# Substitutions in a minibinder against a type III pantothenate kinase

The target was type III pantothenate kinase from Pseudoalteromonas.

Target sequence: MKLLVDVGNTALKLALYQAGKITFIEQQGLDWQSITQVLIASVRANAKLDQLITTAKANNVETIFAQVTAEHKGVSCAYPEFQNLGIDRWLVVLAAAHLYPKTSSIVIDAGTATTVDVLIDGSVHKGGWIIPGIDLMMESITMRAEKVFANEDVTFDNKVGINTPEALSFGCLAANLGLVQQVRALFGKNIRVLCTGGYGKLLSEHIENSEFIEDLVLRGLVAY

Starting binder: SRARRLVRRLRRIFRRLARRIGRAGARVQLRAQFEIRKFLYRVAAGSEGALLYLKDGILDELDEIEDLDPEAAEETKDEVREAIEEYLAE

The two are predicted to dock like this:
Amino acid sequence: MKLLVDVGNTALKLALYQAGKITFIEQQGLDWQSITQVLIASVRANAKLDQLITTAKANNVETIFAQVTAEHKGVSCAYPEFQNLGIDRWLVVLAAAHLYPKTSSIVIDAGTATTVDVLIDGSVHKGGWIIPGIDLMMESITMRAEKVFANEDVTFDNKVGINTPEALSFGCLAANLGLVQQVRALFGKNIRVLCTGGYGKLLSEHIENSEFIEDLVLRGLVAY
Amino acid sequence: SRARRLVRRLRRIFRRLARRIGRAGARVQLRAQFEIRKFLYRVAAGSEGALLYLKDGILDELDEIEDLDPEAAEETKDEVREAIEEYLAE
Repeated sequence: MKLLVDVGNTALKLALYQAGKITFIEQQGLDWQSITQVLIASVRANAKLDQLITTAKANNVETIFAQVTAEHKGVSCAYPEFQNLGIDRWLVVLAAAHLYPKTSSIVIDAGTATTVDVLIDGSVHKGGWIIPGIDLMMESITMRAEKVFANEDVTFDNKVGINTPEALSFGCLAANLGLVQQVRALFGKNIRVLCTGGYGKLLSEHIENSEFIEDLVLRGLVAY
Repeated sequence: SRARRLVRRLRRIFRRLARRIGRAGARVQLRAQFEIRKFLYRVAAGSEGALLYLKDGILDELDEIEDLDPEAAEETKDEVREAIEEYLAE
């Protein structure tokens, strides 16, 4: 089995990869005798990661850090300075190429930031966009505008709001959906969309020819 | 549903925190509401990682107030951990 590690701010997100299946796991459940490699997605220092790497070495298990390169597994990076592309963005592009070979895809990651990346013919990353994620959008207005507020009872919907909490929530959704609409205007109206991140399911419910894949970053990590 | 019970308990915990430490607590309460919302979307999608993301997200937000009121941060973390353990036991 391979151990997949996605490094958060303070916590490690761990999963086991075997036979095409990804299973989330707590660190205490690890059987090091069954692990052949540790694959790591991280751009930050983390003491728990350092401890995990030390344990992997003690068990003779190789650790590999995923890195952005000019090309990997037949996929070219759009950034001239490829090292400036976020590793999470690169990994979801690699995942899209693996899942749908020779197929163009839009990948939207609705996380802390909402990122969009375009992959043409499963091989050419064309670049993309970064905007604040839905939480950051809502927080930035709620915390700073005296007459704009959030309501925990108001959901998201793709329509105009008729009160202030709806205008905020529905507007944040509309902005995210608008990125996909704009990429389709530039690259093809029927291009496949892969949605991931905390709001990826929400977005996929409002986008035709789309799919929600929660573990998309981890699927990209498997390419290493 | 047990997801709805957990949500109600977490909302009570964070309302109490907000009353205790004012504006910093209200900020953490807002961010906890975001994590709770994402948890519900993940549960609806059949996510195996839904609870892990919720736990990590909420505990990270409580670290934001640790320097301001370490006792409140640790007490609230303990309450959150207990609520999650009860959810798992159901």

All structures and outcomes reported here came from computation, and none was measured experimentally.

## Helix 2 and the turn into helix 3

The first step changed binder alanine 26 to arginine, at a helix 2 position with no steady target contact. Predicted binding was essentially unchanged, and the starting design remained the current lead. Arg26 also found no lasting partner, which probably explains the indifference.

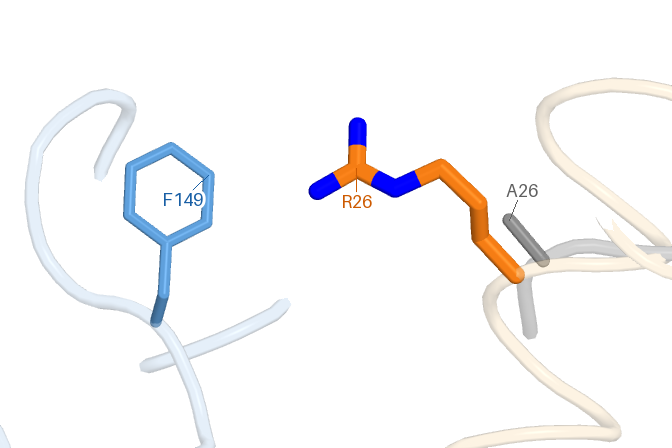
Alanine 26 to arginine is shown near target Phe149, with the old side chain gray, the new one orange and target residues blue. Only one of the repeated predictions is pictured each time, with dashes for its possible hydrogen bonds; the description keeps to bonds found in a majority of the models.

Step 2 combined serine 47 to aspartate with glycine 49 to tyrosine. The loop serine had hydrogen-bonded to target Glu214, while the glycine, in helix 3, grazed target Phe24 and Glu214. The variant ranked far worse and was dropped. It could not be placed on the target with confidence. Aspartate may have repelled Glu214, or tyrosine may have been too large for the gap.

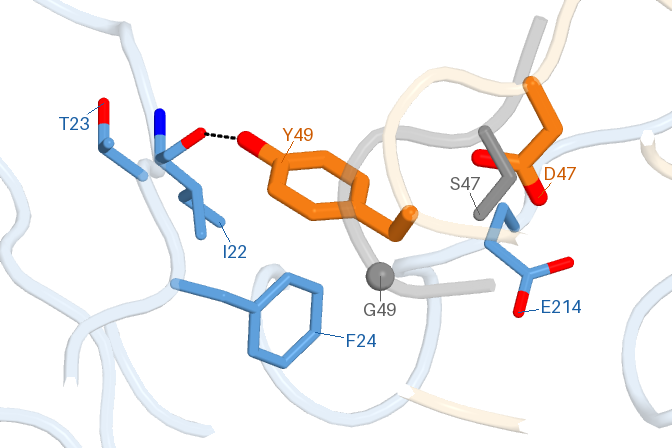
Serine 47 to aspartate and glycine 49 to tyrosine are shown with target Phe24 and Glu214.

Step 3 changed leucine 30 to histidine and tyrosine 41 to phenylalanine, both in helix 2. Leu30 had rested on target Glu139 and Thr142, and Tyr41 on target Phe156, Tyr199 and Leu202. The pair was expected to hurt and was not kept. Phe41 retained the tyrosine's packing, whereas His30 lay against target Val148 instead. Binder Arg11 lost its salt bridge to target Glu152, and binder Arg37 its hydrogen bond to the backbone of target Val154. The shift at position 30 seemed the likelier cause, although it was not tested alone.

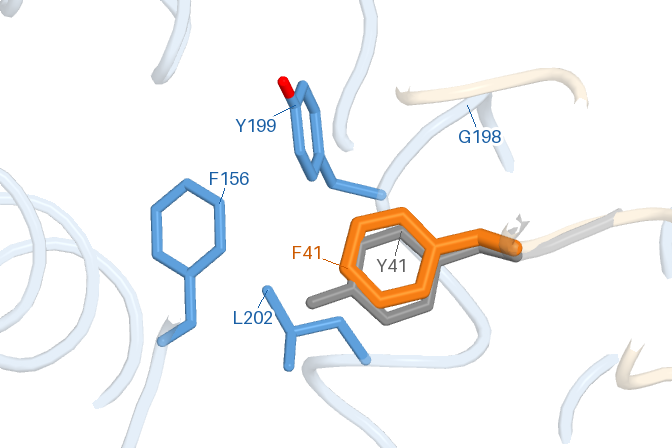
Tyrosine 41 to phenylalanine is shown with target Phe156, Tyr199 and Leu202.

## Helix 1 and the target's strands

Step 4 changed arginine 11 to glutamate in helix 1, where the arginine had packed and formed a salt bridge with target Glu152. The variant ranked about level with the current lead, which stayed in place. Glu11 still lay against Glu152 despite their like charges, and a few helix 2 contacts shifted. The salt bridge apparently contributed little, perhaps because solvent screened the charges beside this target loop.

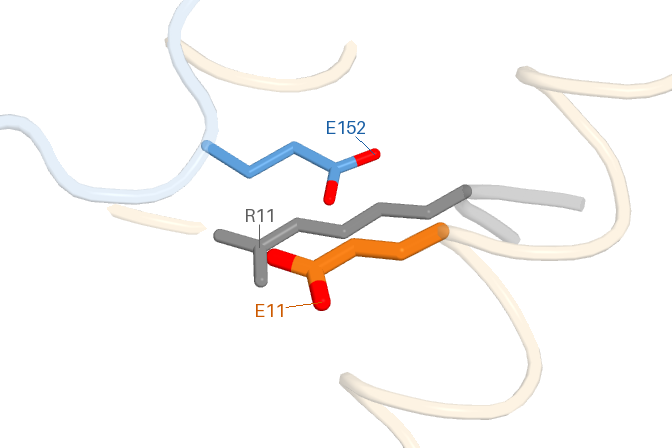
Arginine 11 to glutamate is shown beside target Glu152.

Step 5 paired alanine 45 to glutamine with tyrosine 53 to aspartate. Ala45, in helix 2, had fitted against target Lys201 and Phe212, and Tyr53, in helix 3, against target Lys13 and Glu214. Predicted binding was much weaker, and the pair was discarded. No reliable binding mode emerged. Glutamine may have crowded a snug site, while aspartate exchanged a broad ring for a negative charge near Glu214.

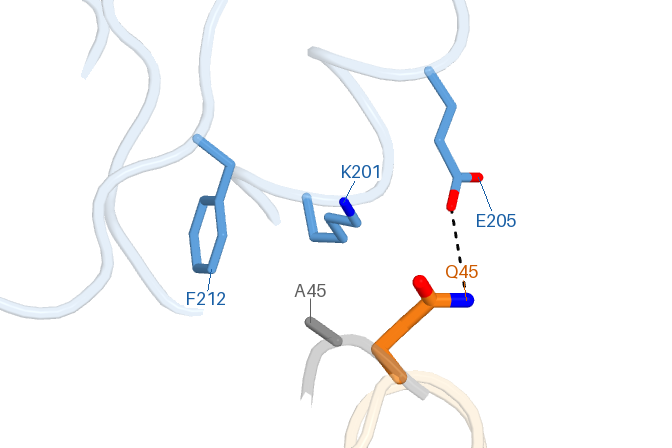
Alanine 45 to glutamine is shown with target Lys201, Glu205 and Phe212.

## The face of helix 2 and its neighbors

Step 6 changed glutamine 33 to aspartate and phenylalanine 34 to alanine. Gln33 had packed and hydrogen-bonded with target Glu152, and Phe34 had covered target Asp135, Met138 and Glu139. This variant outperformed the starting design in silico and became the current lead. Asp33 sat near the like-charged Glu152, and Ala34 touched only Asp135. Binder Arg37, however, gained a salt bridge to target Asp135, a hydrogen bond to target Tyr199 and packing on target Val154. Removing the ring may have let the arginine reach in, offsetting the loss of the Arg11 salt bridge and the binder's Leu30 packing.

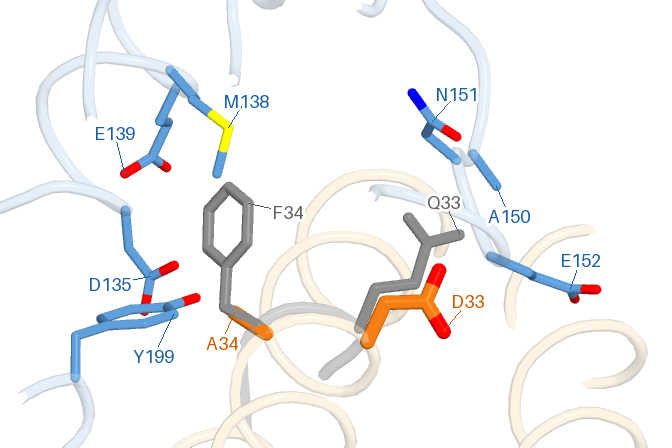
Glutamine 33 to aspartate and phenylalanine 34 to alanine are shown with target Asp135, Met138, Glu139 and Glu152.

Step 7 combined tyrosine 41 to phenylalanine with tyrosine 53 to aspartate. Tyr41 had lain on target Phe156, Tyr199 and Leu202, and Tyr53 on target Lys13, Phe24 and Glu214. The variant ranked far below the current lead and was set aside. Its position on the target was uncertain. Because Phe41 had preserved its packing in step 3, suspicion fell mainly on Asp53.

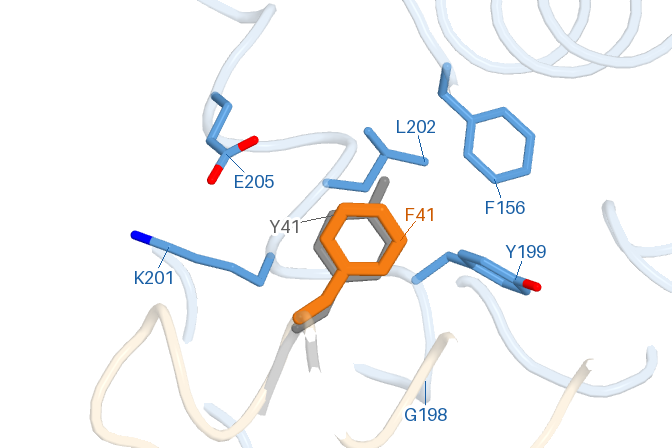
Tyrosine 41 to phenylalanine is shown with target Phe156, Tyr199 and Leu202, with the variant laid onto the earlier design's pose.

Step 8 changed arginine 42 to glutamate and alanine 45 to glycine. Arg42 had formed a salt bridge with target Glu214, and Ala45 had touched target Lys201 and Phe212. The substitutions were expected to hurt greatly and were rejected. The model gave no dependable arrangement. Charge reversal plausibly turned attraction into repulsion, while glycine removed a packing methyl group and may have loosened the helix.

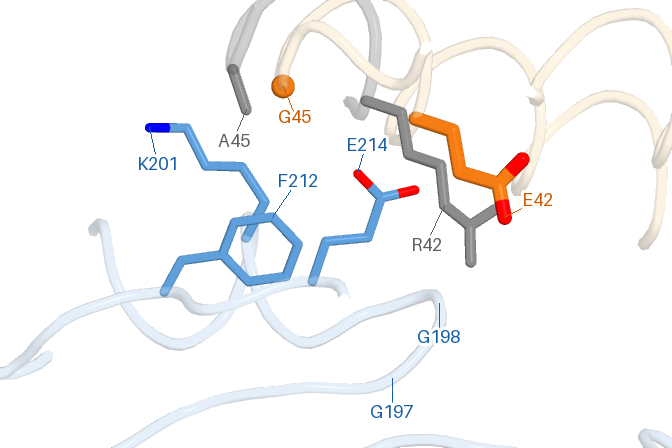
Arginine 42 to glutamate and alanine 45 to glycine are shown with target Lys201, Phe212 and Glu214.

In step 9, arginine 11 to asparagine accompanied arginine 31 to tyrosine. Arg11 had lain against target Glu152 and hydrogen-bonded to its backbone, and Arg31 had paired with target Glu139. Predicted binding fell sharply, so the current lead stood. The variant had no well-defined placement. Since position 11 had tolerated glutamate, losing the Arg31 salt bridge was the more plausible cause.

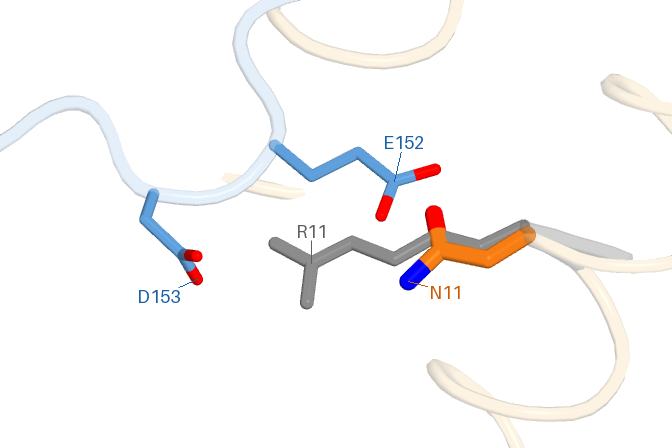
Arginine 11 to asparagine is shown with target Glu152 and Asp153, with the variant superposed on the earlier design's pose.

Step 10 changed aspartate 33 to glutamine, restoring the original residue where the aspartate had faced target Glu152. Predicted binding was stronger, and the substitution was carried forward. Gln33 packed on Glu152 and hydrogen-bonded to its backbone, while binder Leu30 gained contact with target Ala150. The neutral amide probably relieved repulsion as well. The current lead now differed from the start only by Ala34, which pointed to that substitution as the source of the gain in step 6.

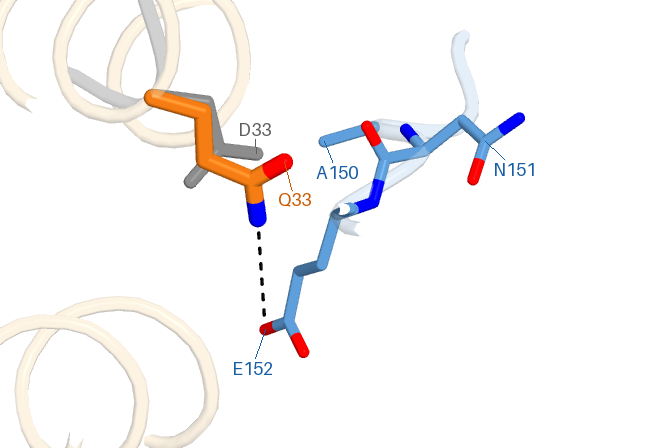
Aspartate 33 to glutamine is shown with target Ala150, Asn151 and Glu152.

## Around target Asp135

Step 11 changed arginine 37 to leucine and lysine 38 to tyrosine. Both original residues had formed salt bridges with target Asp135. Arg37 had also contacted target Val154 and Tyr199, and Lys38 had packed on target Gly198 and Tyr199. The variant underperformed badly in silico and was abandoned. No convincing complex was obtained, probably because neither replacement could balance the charge of Asp135.

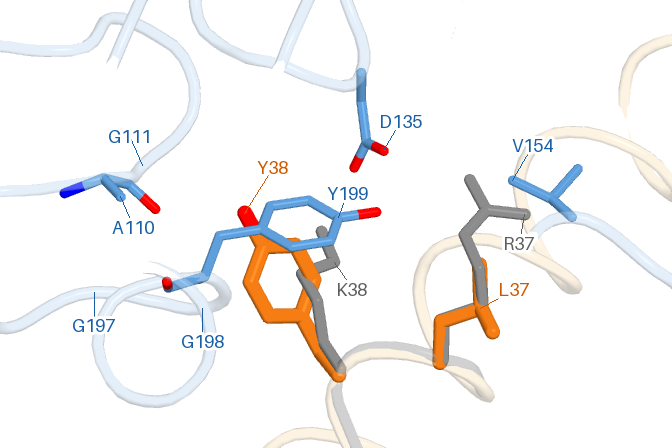
Arginine 37 to leucine and lysine 38 to tyrosine are shown with target Asp135, Val154 and Tyr199, with the variant laid onto the earlier design's pose.

Step 12 joined arginine 15 to aspartate with alanine 34 to valine. Arg15, in helix 1, had formed a salt bridge with target Glu152, and Ala34 had touched target Asp135. The pair ranked much worse and was not retained. Its placement was unresolved. Aspartate may have repelled Glu152, and branched valine may have strained the helix or hindered binder Arg37, but the effects could not be separated.

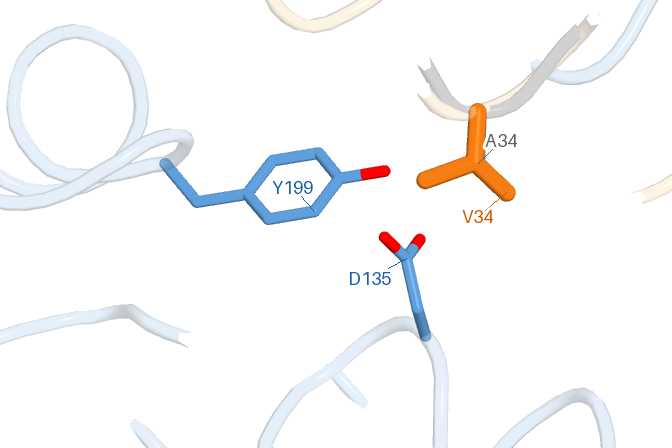
Alanine 34 to valine is shown with target Asp135 and Tyr199, with the variant superposed on the earlier design's pose.

Step 13 changed arginine 37 to lysine and tyrosine 53 to aspartate. Arg37 had linked target Asp135, Val154 and Tyr199, and Tyr53 had rested on target Lys13 and Glu214. Predicted binding was far weaker, leaving the current lead unchanged. The binder moved to a different pose, with Lys37 against target Met138 and Thr142 and Asp53 lacking a steady partner. Lysine may not have reproduced arginine's hydrogen bonding, but Asp53, present in other large losses, could also have been responsible.

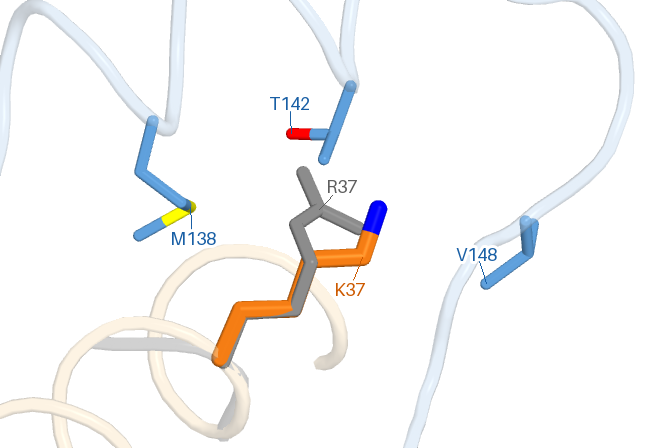
Arginine 37 to lysine is shown with target Met138, Thr142 and Val148, with the old binder laid onto the new pose.

## The flanks of the interface

Step 14 changed alanine 44 to glutamate and glycine 49 to alanine. Ala44, in helix 2, had made no steady contact, and Gly49 had only brushed target Phe24 and Glu214. The pair was expected to help, and the variant became the current lead. Glu44 packed on target Lys201, although it also approached the like-charged target Glu205, and Ala49 settled against Phe24. Either contact could have contributed. Alanine may also have steadied helix 3 and fitted where the tyrosine of step 2 was perhaps too bulky.

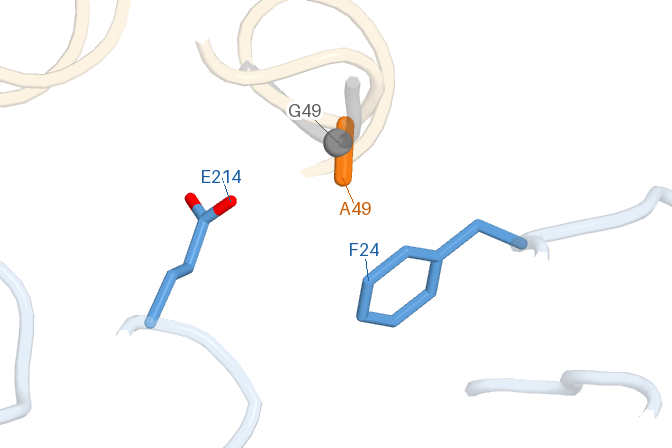
Glycine 49 to alanine is shown with target Phe24 and Glu214.

Step 15 changed arginine 31 to tryptophan and arginine 37 to phenylalanine. Arg31 had paired with target Glu139 and packed on target Met143, while Arg37 had engaged target Asp135, Val154 and Tyr199. The variant ranked far worse and was discarded. It lacked a trustworthy binding mode, probably because uncharged rings could not replace salt bridges to this acidic helix.

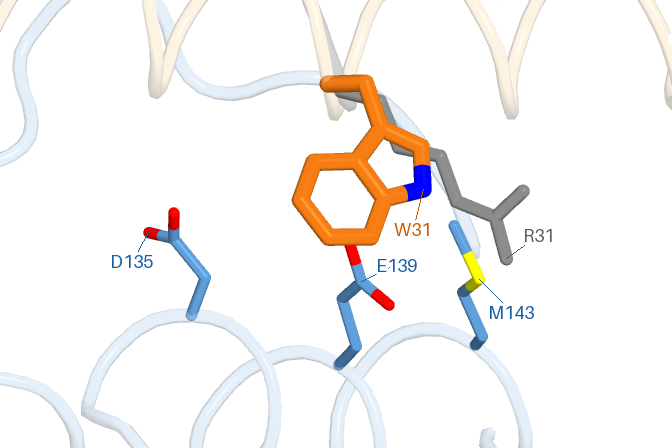
Arginine 31 to tryptophan is shown with target Asp135, Glu139 and Met143, with the variant laid onto the earlier design's pose.

## The interface as a whole

The best design came from step 14 and carried phenylalanine 34 to alanine, alanine 44 to glutamate and glycine 49 to alanine. It ranked far better than the starting design, and its interface was predicted with confidence.

Final binder: SRARRLVRRLRRIFRRLARRIGRAGARVQLRAQAEIRKFLYRVEAGSEAALLYLKDGILDELDEIEDLDPEAAEETKDEVREAIEEYLAE

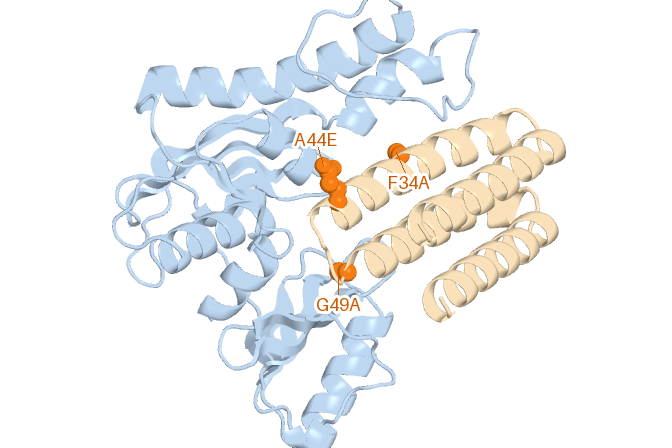
The final complex is shown with the target pale blue, the binder pale orange and side chains that differ from the start as orange spheres.

The predictions favored a positively charged helix 2, with binder Arg37 and Lys38 at target Asp135, Arg31 at target Glu139 and Arg42 at target Glu214. Alanine was preferred at binder position 34, apparently leaving room for Arg37, and glutamine over aspartate at position 33, beside target Glu152.

The favored design also kept an aromatic ring at position 41 against target Phe156, Tyr199 and Leu202, and Tyr53 against target Lys13 and Glu214. Small side chains suited binder positions 45 and 49, facing target Phe212 and Phe24 respectively, and glutamate was accommodated at position 44. Positions 11 and 26 each tolerated a change in charge.

The predictions argued against acidic residues at binder positions 15, 42, 47 and 53, bulk at 45 or 49, and uncharged replacements at 31, 37 and 38. These warnings came from paired substitutions, so the share of any single position remained an inference.